Mutations in an antibody Fv modelled against a heavy-metal-associated domain

The target was a heavy-metal-associated domain-containing protein from Eubacteriales.

Target sequence: MHRVHYRIDGLINNHSKTHLKNALNKIQGVKMVNVDLERGSVEVGFDESTNATQIKNTITDTGFTILDG

Starting Fv, numbered sequentially along each chain: VH: QVQLVQSGAEVKKPGASVKVSCKASGYTFTRSAIHWVRQAPGQGLEWMGTIMAGSGKTNYAQKFQGRVSMTRDTSTSTVYMELSSLRYEDTAVYYCARIVSERVYVGGRSVEEELSYWGQGTLVTVSS VL: QSVLTQPASVSGSPGQSITISCTGTSSDVERYKFISWYQQHPGKAPKLMIYEVSKRPSGVSSRFSGSKSGNTASLTISGLQAEDEADYYCFSYPGPNILVFGGGTKLTVL

Predicted structure:
Amino acid sequence: MHRVHYRIDGLINNHSKTHLKNALNKIQGVKMVNVDLERGSVEVGFDESTNATQIKNTITDTGFTILDG
Amino acid sequence: QVQLVQSGAEVKKPGASVKVSCKASGYTFTRSAIHWVRQAPGQGLEWMGTIMAGSGKTNYAQKFQGRVSMTRDTSTSTVYMELSSLRYEDTAVYYCARIVSERVYVGGRSVEEELSYWGQGTLVTVSS
Amino acid sequence: QSVLTQPASVSGSPGQSITISCTGTSSDVERYKFISWYQQHPGKAPKLMIYEVSKRPSGVSSRFSGSKSGNTASLTISGLQAEDEADYYCFSYPGPNILVFGGGTKLTVL
Repeated sequence: MHRVHYRIDGLINNHSKTHLKNALNKIQGVKMVNVDLERGSVEVGFDESTNATQIKNTITDTGFTILDG
Repeated sequence: QVQLVQSGAEVKKPGASVKVSCKASGYTFTRSAIHWVRQAPGQGLEWMGTIMAGSGKTNYAQKFQGRVSMTRDTSTSTVYMELSSLRYEDTAVYYCARIVSERVYVGGRSVEEELSYWGQGTLVTVSS
Repeated sequence: QSVLTQPASVSGSPGQSITISCTGTSSDVERYKFISWYQQHPGKAPKLMIYEVSKRPSGVSSRFSGSKSGNTASLTISGLQAEDEADYYCFSYPGPNILVFGGGTKLTVL
């Protein structure tokens, strides 16, 4: 299983957390989504049915900004 | 103690611009959003837009697109809302607000709550 | 359509219960999990009374309760008191860091 971890601008409350989790869980091949509001981060586990590019595109299309830290 | 302190009241002529400041303290400025909400006399609350303090990214309500600009200065923990081409109907109290989910301690216990912090409001009067 | 509709006014007598409604038109059921209620007295900033439909922040009286059915959220104030006379706004998130308020309801305590 592959994993990516991103710092996210816009993760400030339970609404934004739920919104991001729902969008990522819709991606076929995503197996785990762990959002940390206190750190402002998301970890995504996925199989060969998807890739990091699709995950990043979904994050930005959902209205969040990926921070490169 | 979280505080949002706004700049003072302004009187402006139609066609002018106004820039309201909101200085934040008591929390990590770059990990949150500041919302701008206005209220005309006798009217309801109206969302104008949101700025992400870390990235500076903004989302504006469609009604204000093209007239509003929100910026921030991370060195002073201050956000700004500028409204241009002022009209009489822009007379309102302008609030900055921070709405977040946080863990809080009440009576020695830790609970997760939604917290809502508002500035004191800034009256902008548009008058000839 | 992301409109939240409230009655313009409601009234009640001290000691009674009153309910203020907030009806949304969105088919996105997840947004109805995040309806909040704000109280505003004249000249003051709004105060959060209820979040996530029915949760009360610390320091808010248990006389305030929230519920929902379908796309309609309700704020109920039991044991009505004079200080409850205020404007009440429902509130939700159409999207991340995008806000919408209902039009507001003026509560008069007779």

Every reported effect rests on structure prediction, so structures and outcomes alike were computed, not measured.

The first variant combined light p.Glu52Ala in CDR-L2 with light p.Asn97Trp in CDR-L3, and predicted affinity decreased. Light Glu52 had hydrogen-bonded to target Asn14, while light Asn97 had bonded to the backbone of target Gly10 and rested against Ile12. The variant had no reliable binding pose. Alanine cannot form the glutamate's bond, and tryptophan may have crowded the target loop, but these effects were not separated. The starting Fv remained the working design.

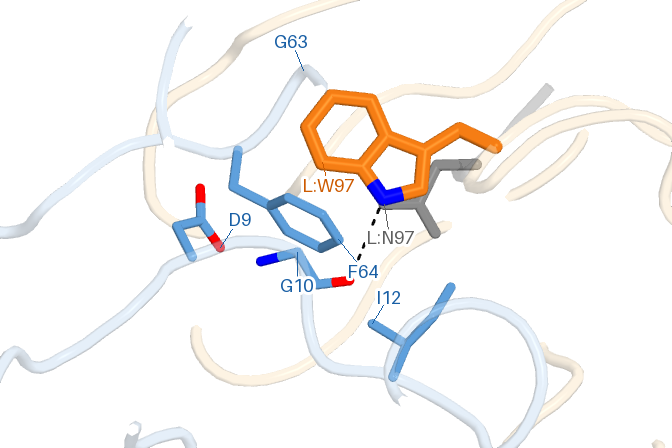
Light p.Asn97Trp near target Gly10 and Ile12, with the old side chain gray, the new one orange and target residues blue. Only one of the repeated predictions is pictured each time, with dashes for its possible hydrogen bonds; the description keeps to bonds found in a majority of the models.

Light p.Tyr93Gly, in CDR-L3, left predicted affinity essentially unchanged. The tyrosine had hydrogen-bonded to target Asn13 and packed against His15, whereas glycine only grazed His15. Contacts appeared elsewhere: heavy Ala33 met target Ile12, heavy Lys57 bonded to the backbone of target Gly63, and light Glu30 bonded to target His19. These may have offset the missing ring. The mutation was not kept.

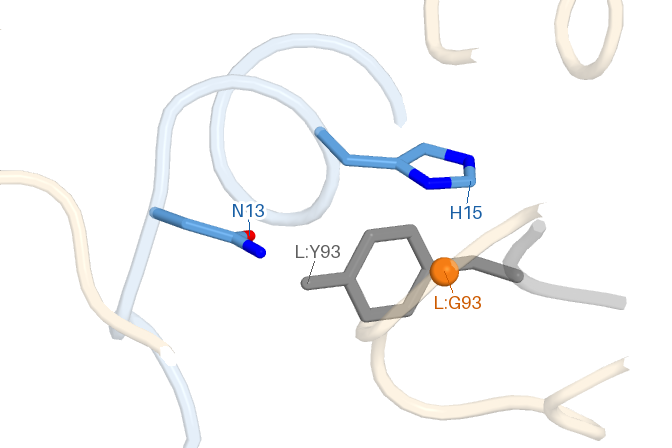
Light p.Tyr93Gly beside target Asn13 and His15.

With light p.Tyr93Leu, predicted affinity decreased sharply. The model could no longer place the Fv with confidence, so no new contacts could be assigned. Leucine lacks the hydroxyl and flat ring that suited target Asn13 and His15, but so does glycine. A branched side chain may have fitted poorly while also obstructing the adjustment that glycine allowed.

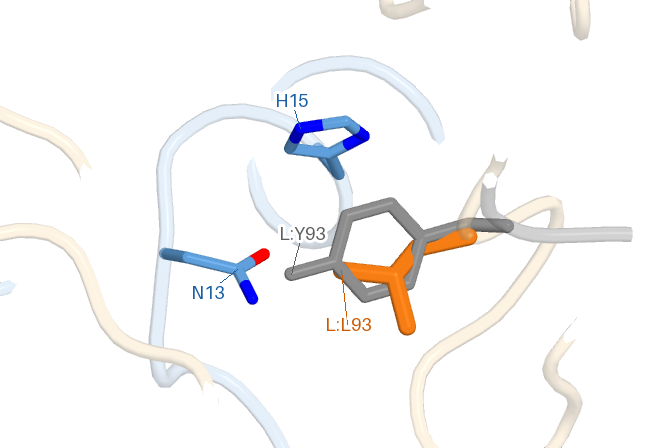
Light p.Tyr93Leu with target Asn13 and His15.

Pairing heavy p.Arg31Ala in CDR-H1 with heavy p.Ser101Arg in CDR-H3 caused a large decrease in predicted affinity. Heavy Arg31 had hydrogen-bonded to the backbone of target Glu38. Heavy Ser101 had lain against target Asn13, bonding backbone to backbone with Ile12 and also to the backbone of Asn14. No dependable pose remained. Either losing the first arginine's reach or forcing a long side chain into the serine's close fit could have been responsible.

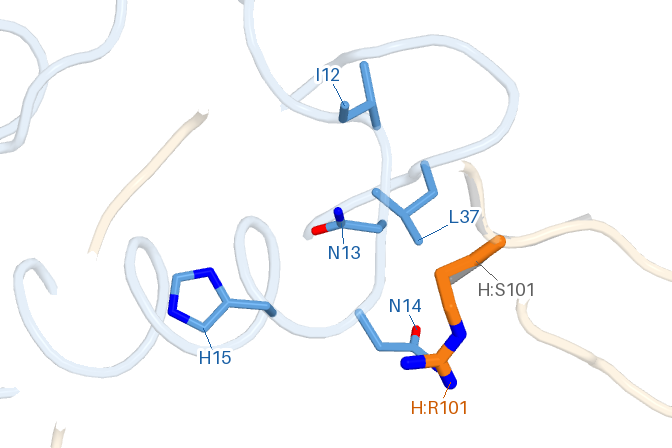
Heavy p.Ser101Arg, laid onto the earlier design's pose, near target Ile12, Asn13 and Asn14.

Light p.Tyr93Arg also decreased predicted affinity greatly and left the pose uncertain. Arginine can donate hydrogen bonds, but its flexible, charged chain was apparently no substitute for tyrosine at target Asn13 and His15. Together with the leucine and glycine results, this suggested that an ill-fitting side chain cost more here than an absent one.

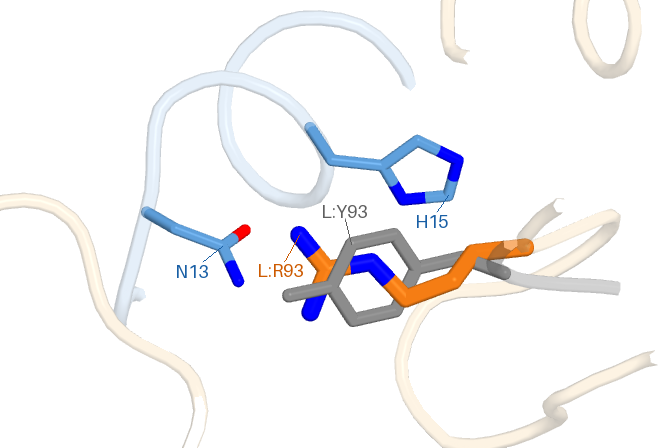
Light p.Tyr93Arg next to target Asn13 and His15.

Heavy p.Gly54Ala, in CDR-H2, increased predicted affinity. Glycine had made no steady contact, whereas the added methyl group packed against target Leu67. Heavy Ser55 also gained a backbone hydrogen bond to target Asp9, and heavy Arg31 gained a bond to the backbone of target Leu37. The alanine probably supplied a small hydrophobic contact and may have steadied its loop. This variant became the working design.

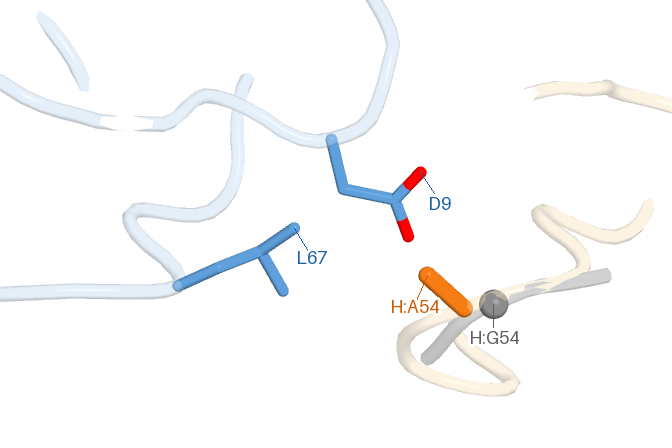
Heavy p.Gly54Ala with target Asp9 and Leu67.

The combination of heavy p.Val100Thr in CDR-H3 and light p.Arg31Leu in CDR-L1 produced a large increase in predicted affinity. Valine had only brushed target Ile12 and Asn13. Threonine, similar in shape but carrying a hydroxyl, hydrogen-bonded to the Ile12 backbone. Light position 31 had no steady contact before or after, although neighboring light Glu30 now bonded to and packed against target His15. Either mutation could have contributed, and both entered the working design.

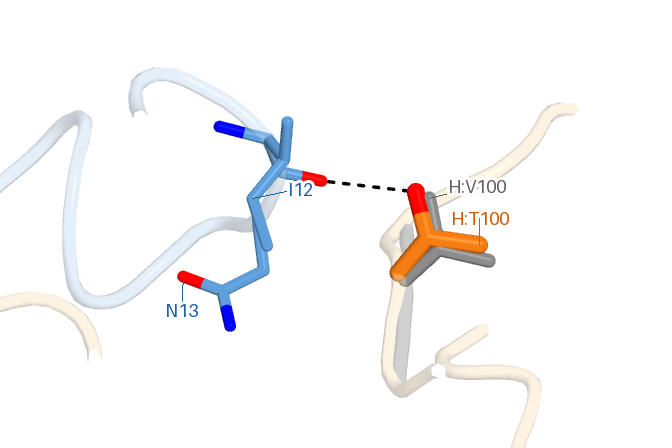
Heavy p.Val100Thr beside target Ile12 and Asn13.

When heavy p.Arg31Thr was combined with light p.Tyr93His, predicted affinity decreased steeply and no trustworthy pose emerged. In the working design, heavy Arg31 bonded to the backbones of target Leu37 and Glu38 and lay against Arg39, a span probably beyond threonine. Histidine kept a ring at light position 93 but may have been too short for tyrosine's bond to target Asn13. The loss could not be assigned to one mutation.

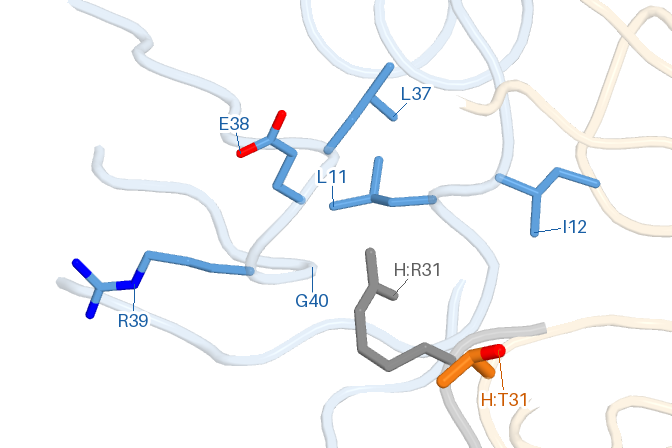
Heavy p.Arg31Thr near target Leu37, Glu38 and Arg39.

Heavy p.Arg31Leu with heavy p.Ala33Asp, both in CDR-H1, led to a large decrease in predicted affinity. The binding pose was again unresolved. Leucine's side chain cannot hydrogen-bond to the backbone of target Leu37 and Glu38, and aspartate introduced a charge where alanine had lightly touched hydrophobic target Ile12. All the replacements of heavy Arg31 had fared badly, but each had come with a second mutation.

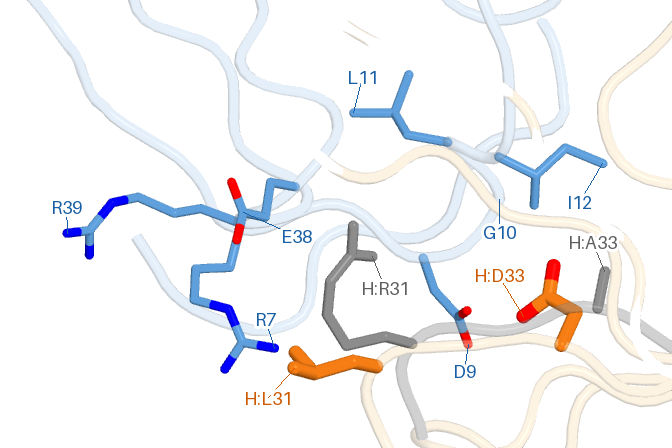
Heavy p.Arg31Leu and p.Ala33Asp with target Ile12, Glu38 and Arg39.

For heavy p.Met52Lys in CDR-H2 together with light p.Tyr93Thr, predicted affinity decreased greatly. Methionine had packed against target Asp9. Lysine might in principle have paired with that acid, but the variant yielded no credible pose to show it. Burying a charge may have been costly, or the branched threonine may have fitted poorly at target Asn13 and His15, as inferred for leucine.

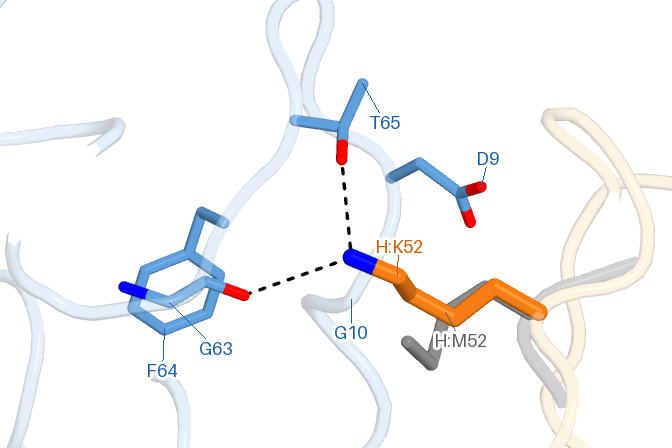
Heavy p.Met52Lys near target Asp9 and Gly10.

Two CDR-H3 mutations, heavy p.Ile99Phe and p.Glu112Pro, together decreased predicted affinity by a wide margin. Isoleucine had skimmed target Ile12 and Asn13, and the larger phenylalanine skimmed only Ile12. Proline lost the glutamate's hydrogen bond to target Asn14. The pose shifted, bringing heavy Glu114 onto target Asn13 and light Glu52 closer against Asn14, but pulling heavy Arg31 off target Leu37, Glu38 and Arg39. Added bulk or a constrained backbone may have reshaped the loop.

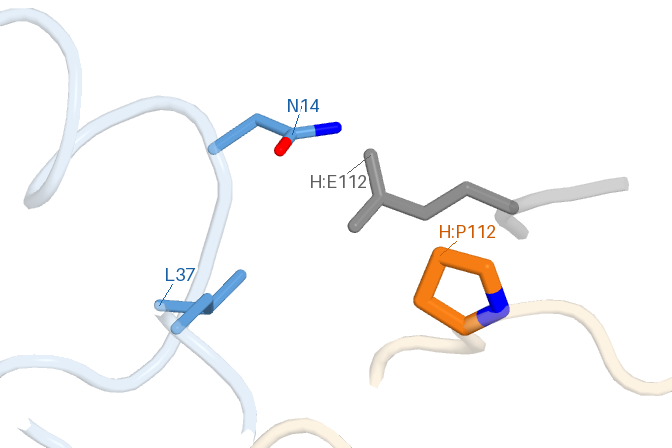
Heavy p.Glu112Pro with target Asn14 and Leu37.

Predicted affinity increased with heavy p.Ala33Ser in CDR-H1 plus heavy p.Leu115Lys in CDR-H3. Serine lightly touched target Gly10 as well as Ile12, and position 115 made no steady contact in either form. CDR-H2 engaged more closely: heavy Met52 packed against target Gly10, and heavy Ala54 gained packing and a backbone hydrogen bond with target Asp9. Heavy Ser101 lost its contacts with target Asn13 and Asn14. The benefit appeared indirect and could not be traced to either mutation alone. Both were carried into the working design.

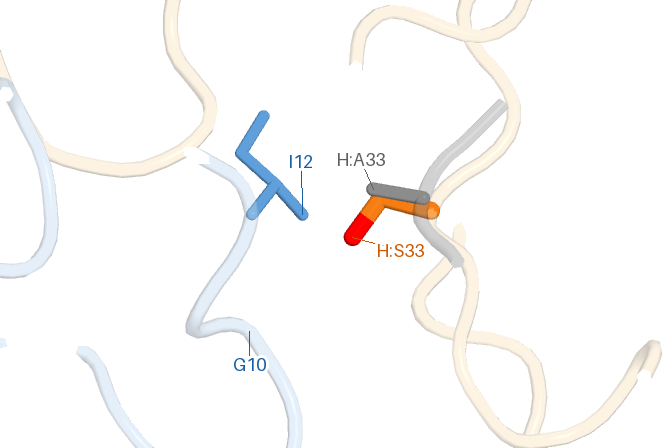
Heavy p.Ala33Ser beside target Gly10 and Ile12.

Light p.Phe34Leu, in CDR-L1, decreased predicted affinity. Phenylalanine had covered Asn14, His15 and Thr18 on a target helix, whereas leucine reached only His15. New packing of heavy Ser101 and Glu114 against target Asn13 did not make up the difference. The breadth of the aromatic ring therefore seemed to matter more than hydrophobicity alone.

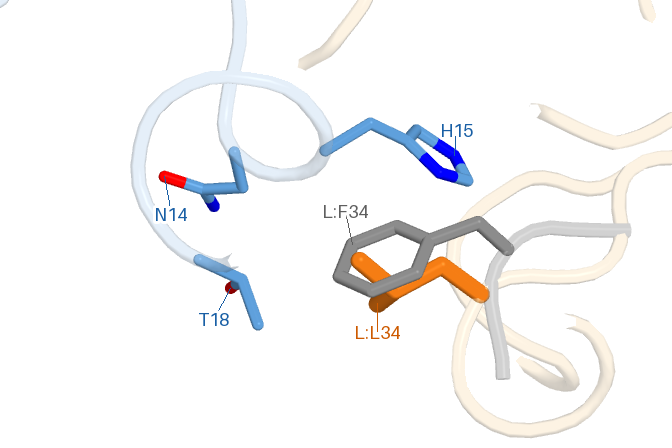
Light p.Phe34Leu against target Asn14, His15 and Thr18.

Heavy p.Ser33Thr and heavy p.Ser55Thr, introduced together, decreased predicted affinity. Position 33 still grazed target Gly10 and Ile12, and position 55 kept its hydrogen bonds to target Asp9 and its packing against Asp9 and Thr65. The contacts thus did not explain the decrease, although an extra methyl group at either site could have caused strain.

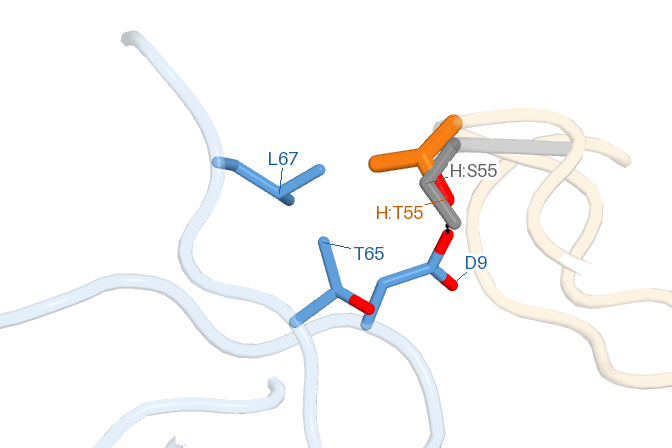
Heavy p.Ser55Thr with target Asp9, Thr65 and Leu67.

A large decrease in predicted affinity followed heavy p.Glu114Leu in CDR-H3. Glutamate had hydrogen-bonded to target Asn13, which leucine hardly reached. Light Tyr93 also lost its bond to Asn13, though it gained a backbone bond to target His15, and heavy Ser101 packed against Asn13. A hydrophobic side chain probably suited the polar surroundings of this asparagine poorly.

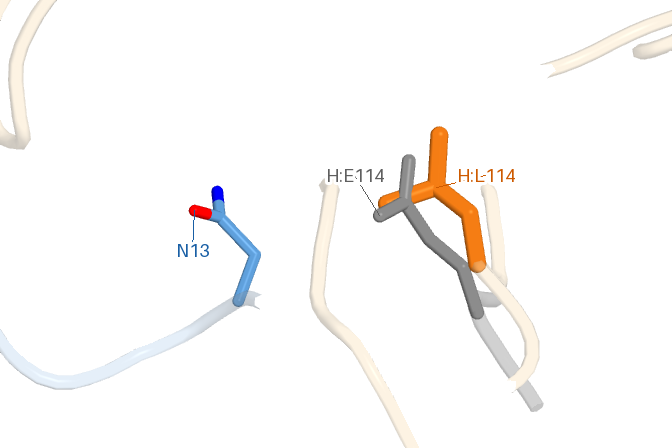
Heavy p.Glu114Leu next to target Asn13.

Light p.Pro96Thr, in CDR-L3, made no appreciable difference to predicted affinity. Proline had packed against target His19 and Phe64. Threonine kept the Phe64 contact, gave up His19, touched Gly63 and hydrogen-bonded to the backbone of Thr62. The exchange appeared roughly even, and the working design retained proline.

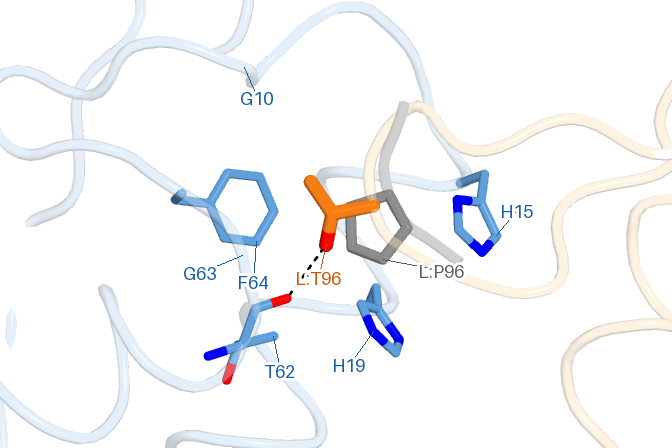
Light p.Pro96Thr near target His19, Thr62, Gly63 and Phe64.

With heavy p.Ile99Asn and heavy p.Glu114Ser, predicted affinity stayed about level. Serine lost the glutamate's bond to target Asn13, but heavy Asn99 bonded to that residue through its backbone, where isoleucine had made only glancing contact. Heavy Thr100 and Ser101 renewed bonds to the backbones of target Ile12 and Asn14, respectively, and Ser101 packed against Asn13. Meanwhile light Tyr93 lost its bond to target Asn13 and light Glu52 its packing against Asn14. Glutamate at heavy 114 thus seemed dispensable when other polar contacts compensated. Neither mutation was kept.

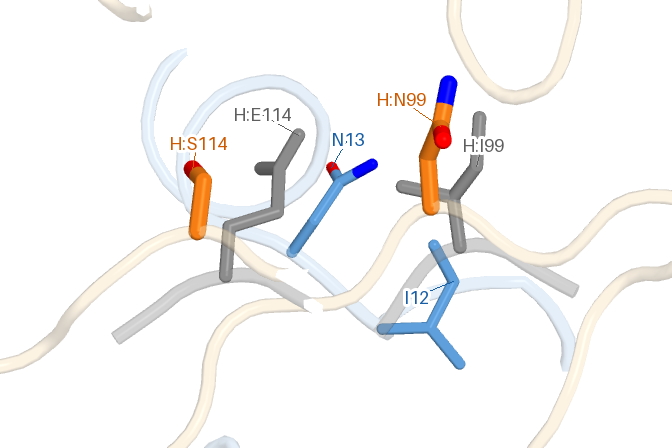
Heavy p.Ile99Asn and p.Glu114Ser with target Ile12 and Asn13.

The best design overall carried heavy p.Ala33Ser, p.Gly54Ala, p.Val100Thr and p.Leu115Lys, together with light p.Arg31Leu. Its predicted affinity was far higher than that of the starting Fv, and its interface was modelled with confidence.

Final sequence: VH: QVQLVQSGAEVKKPGASVKVSCKASGYTFTRSSIHWVRQAPGQGLEWMGTIMAASGKTNYAQKFQGRVSMTRDTSTSTVYMELSSLRYEDTAVYYCARITSERVYVGGRSVEEEKSYWGQGTLVTVSS VL: QSVLTQPASVSGSPGQSITISCTGTSSDVELYKFISWYQQHPGKAPKLMIYEVSKRPSGVSSRFSGSKSGNTASLTISGLQAEDEADYYCFSYPGPNILVFGGGTKLTVL

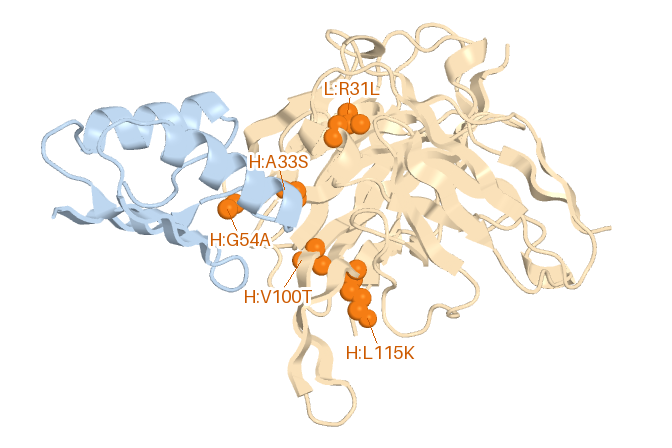
The final complex, with the target pale blue, the binder pale orange and side chains that differ from the start as orange spheres.

Overall, the predictions favored small side chains and hydrogen bonds along the target loop from Asp9 to Asn13. Heavy Ala54 and Ser55 met target Asp9, with the alanine also reaching Leu67, while heavy Met52 packed alongside. Light Asn97 and heavy Ser101 bonded to the backbone of target Gly10 and Ile12, respectively. Heavy Ser33 and Thr100 were favored only as members of pairs, as were heavy Lys115 and light Leu31, which lay away from direct contact.

On the target helix, the predictions favored a broad aromatic ring at light 34, with tyrosine at light 93 spanning target Asn13 and His15. Polar partners at heavy 114 and light 52 served target Asn13 and Asn14, and the long heavy Arg31 reached the backbone of target Leu37 and Glu38, although the evidence for light 52 and heavy 31 came only from paired mutations. Light 96 accepted proline or threonine against target Phe64. The clearest substitutions to avoid were leucine at light 34 or heavy 114, and leucine or arginine at light 93. Less certainly, the predictions also disfavored added bulk or charge near target Gly10 and Ile12, and proline at heavy 112.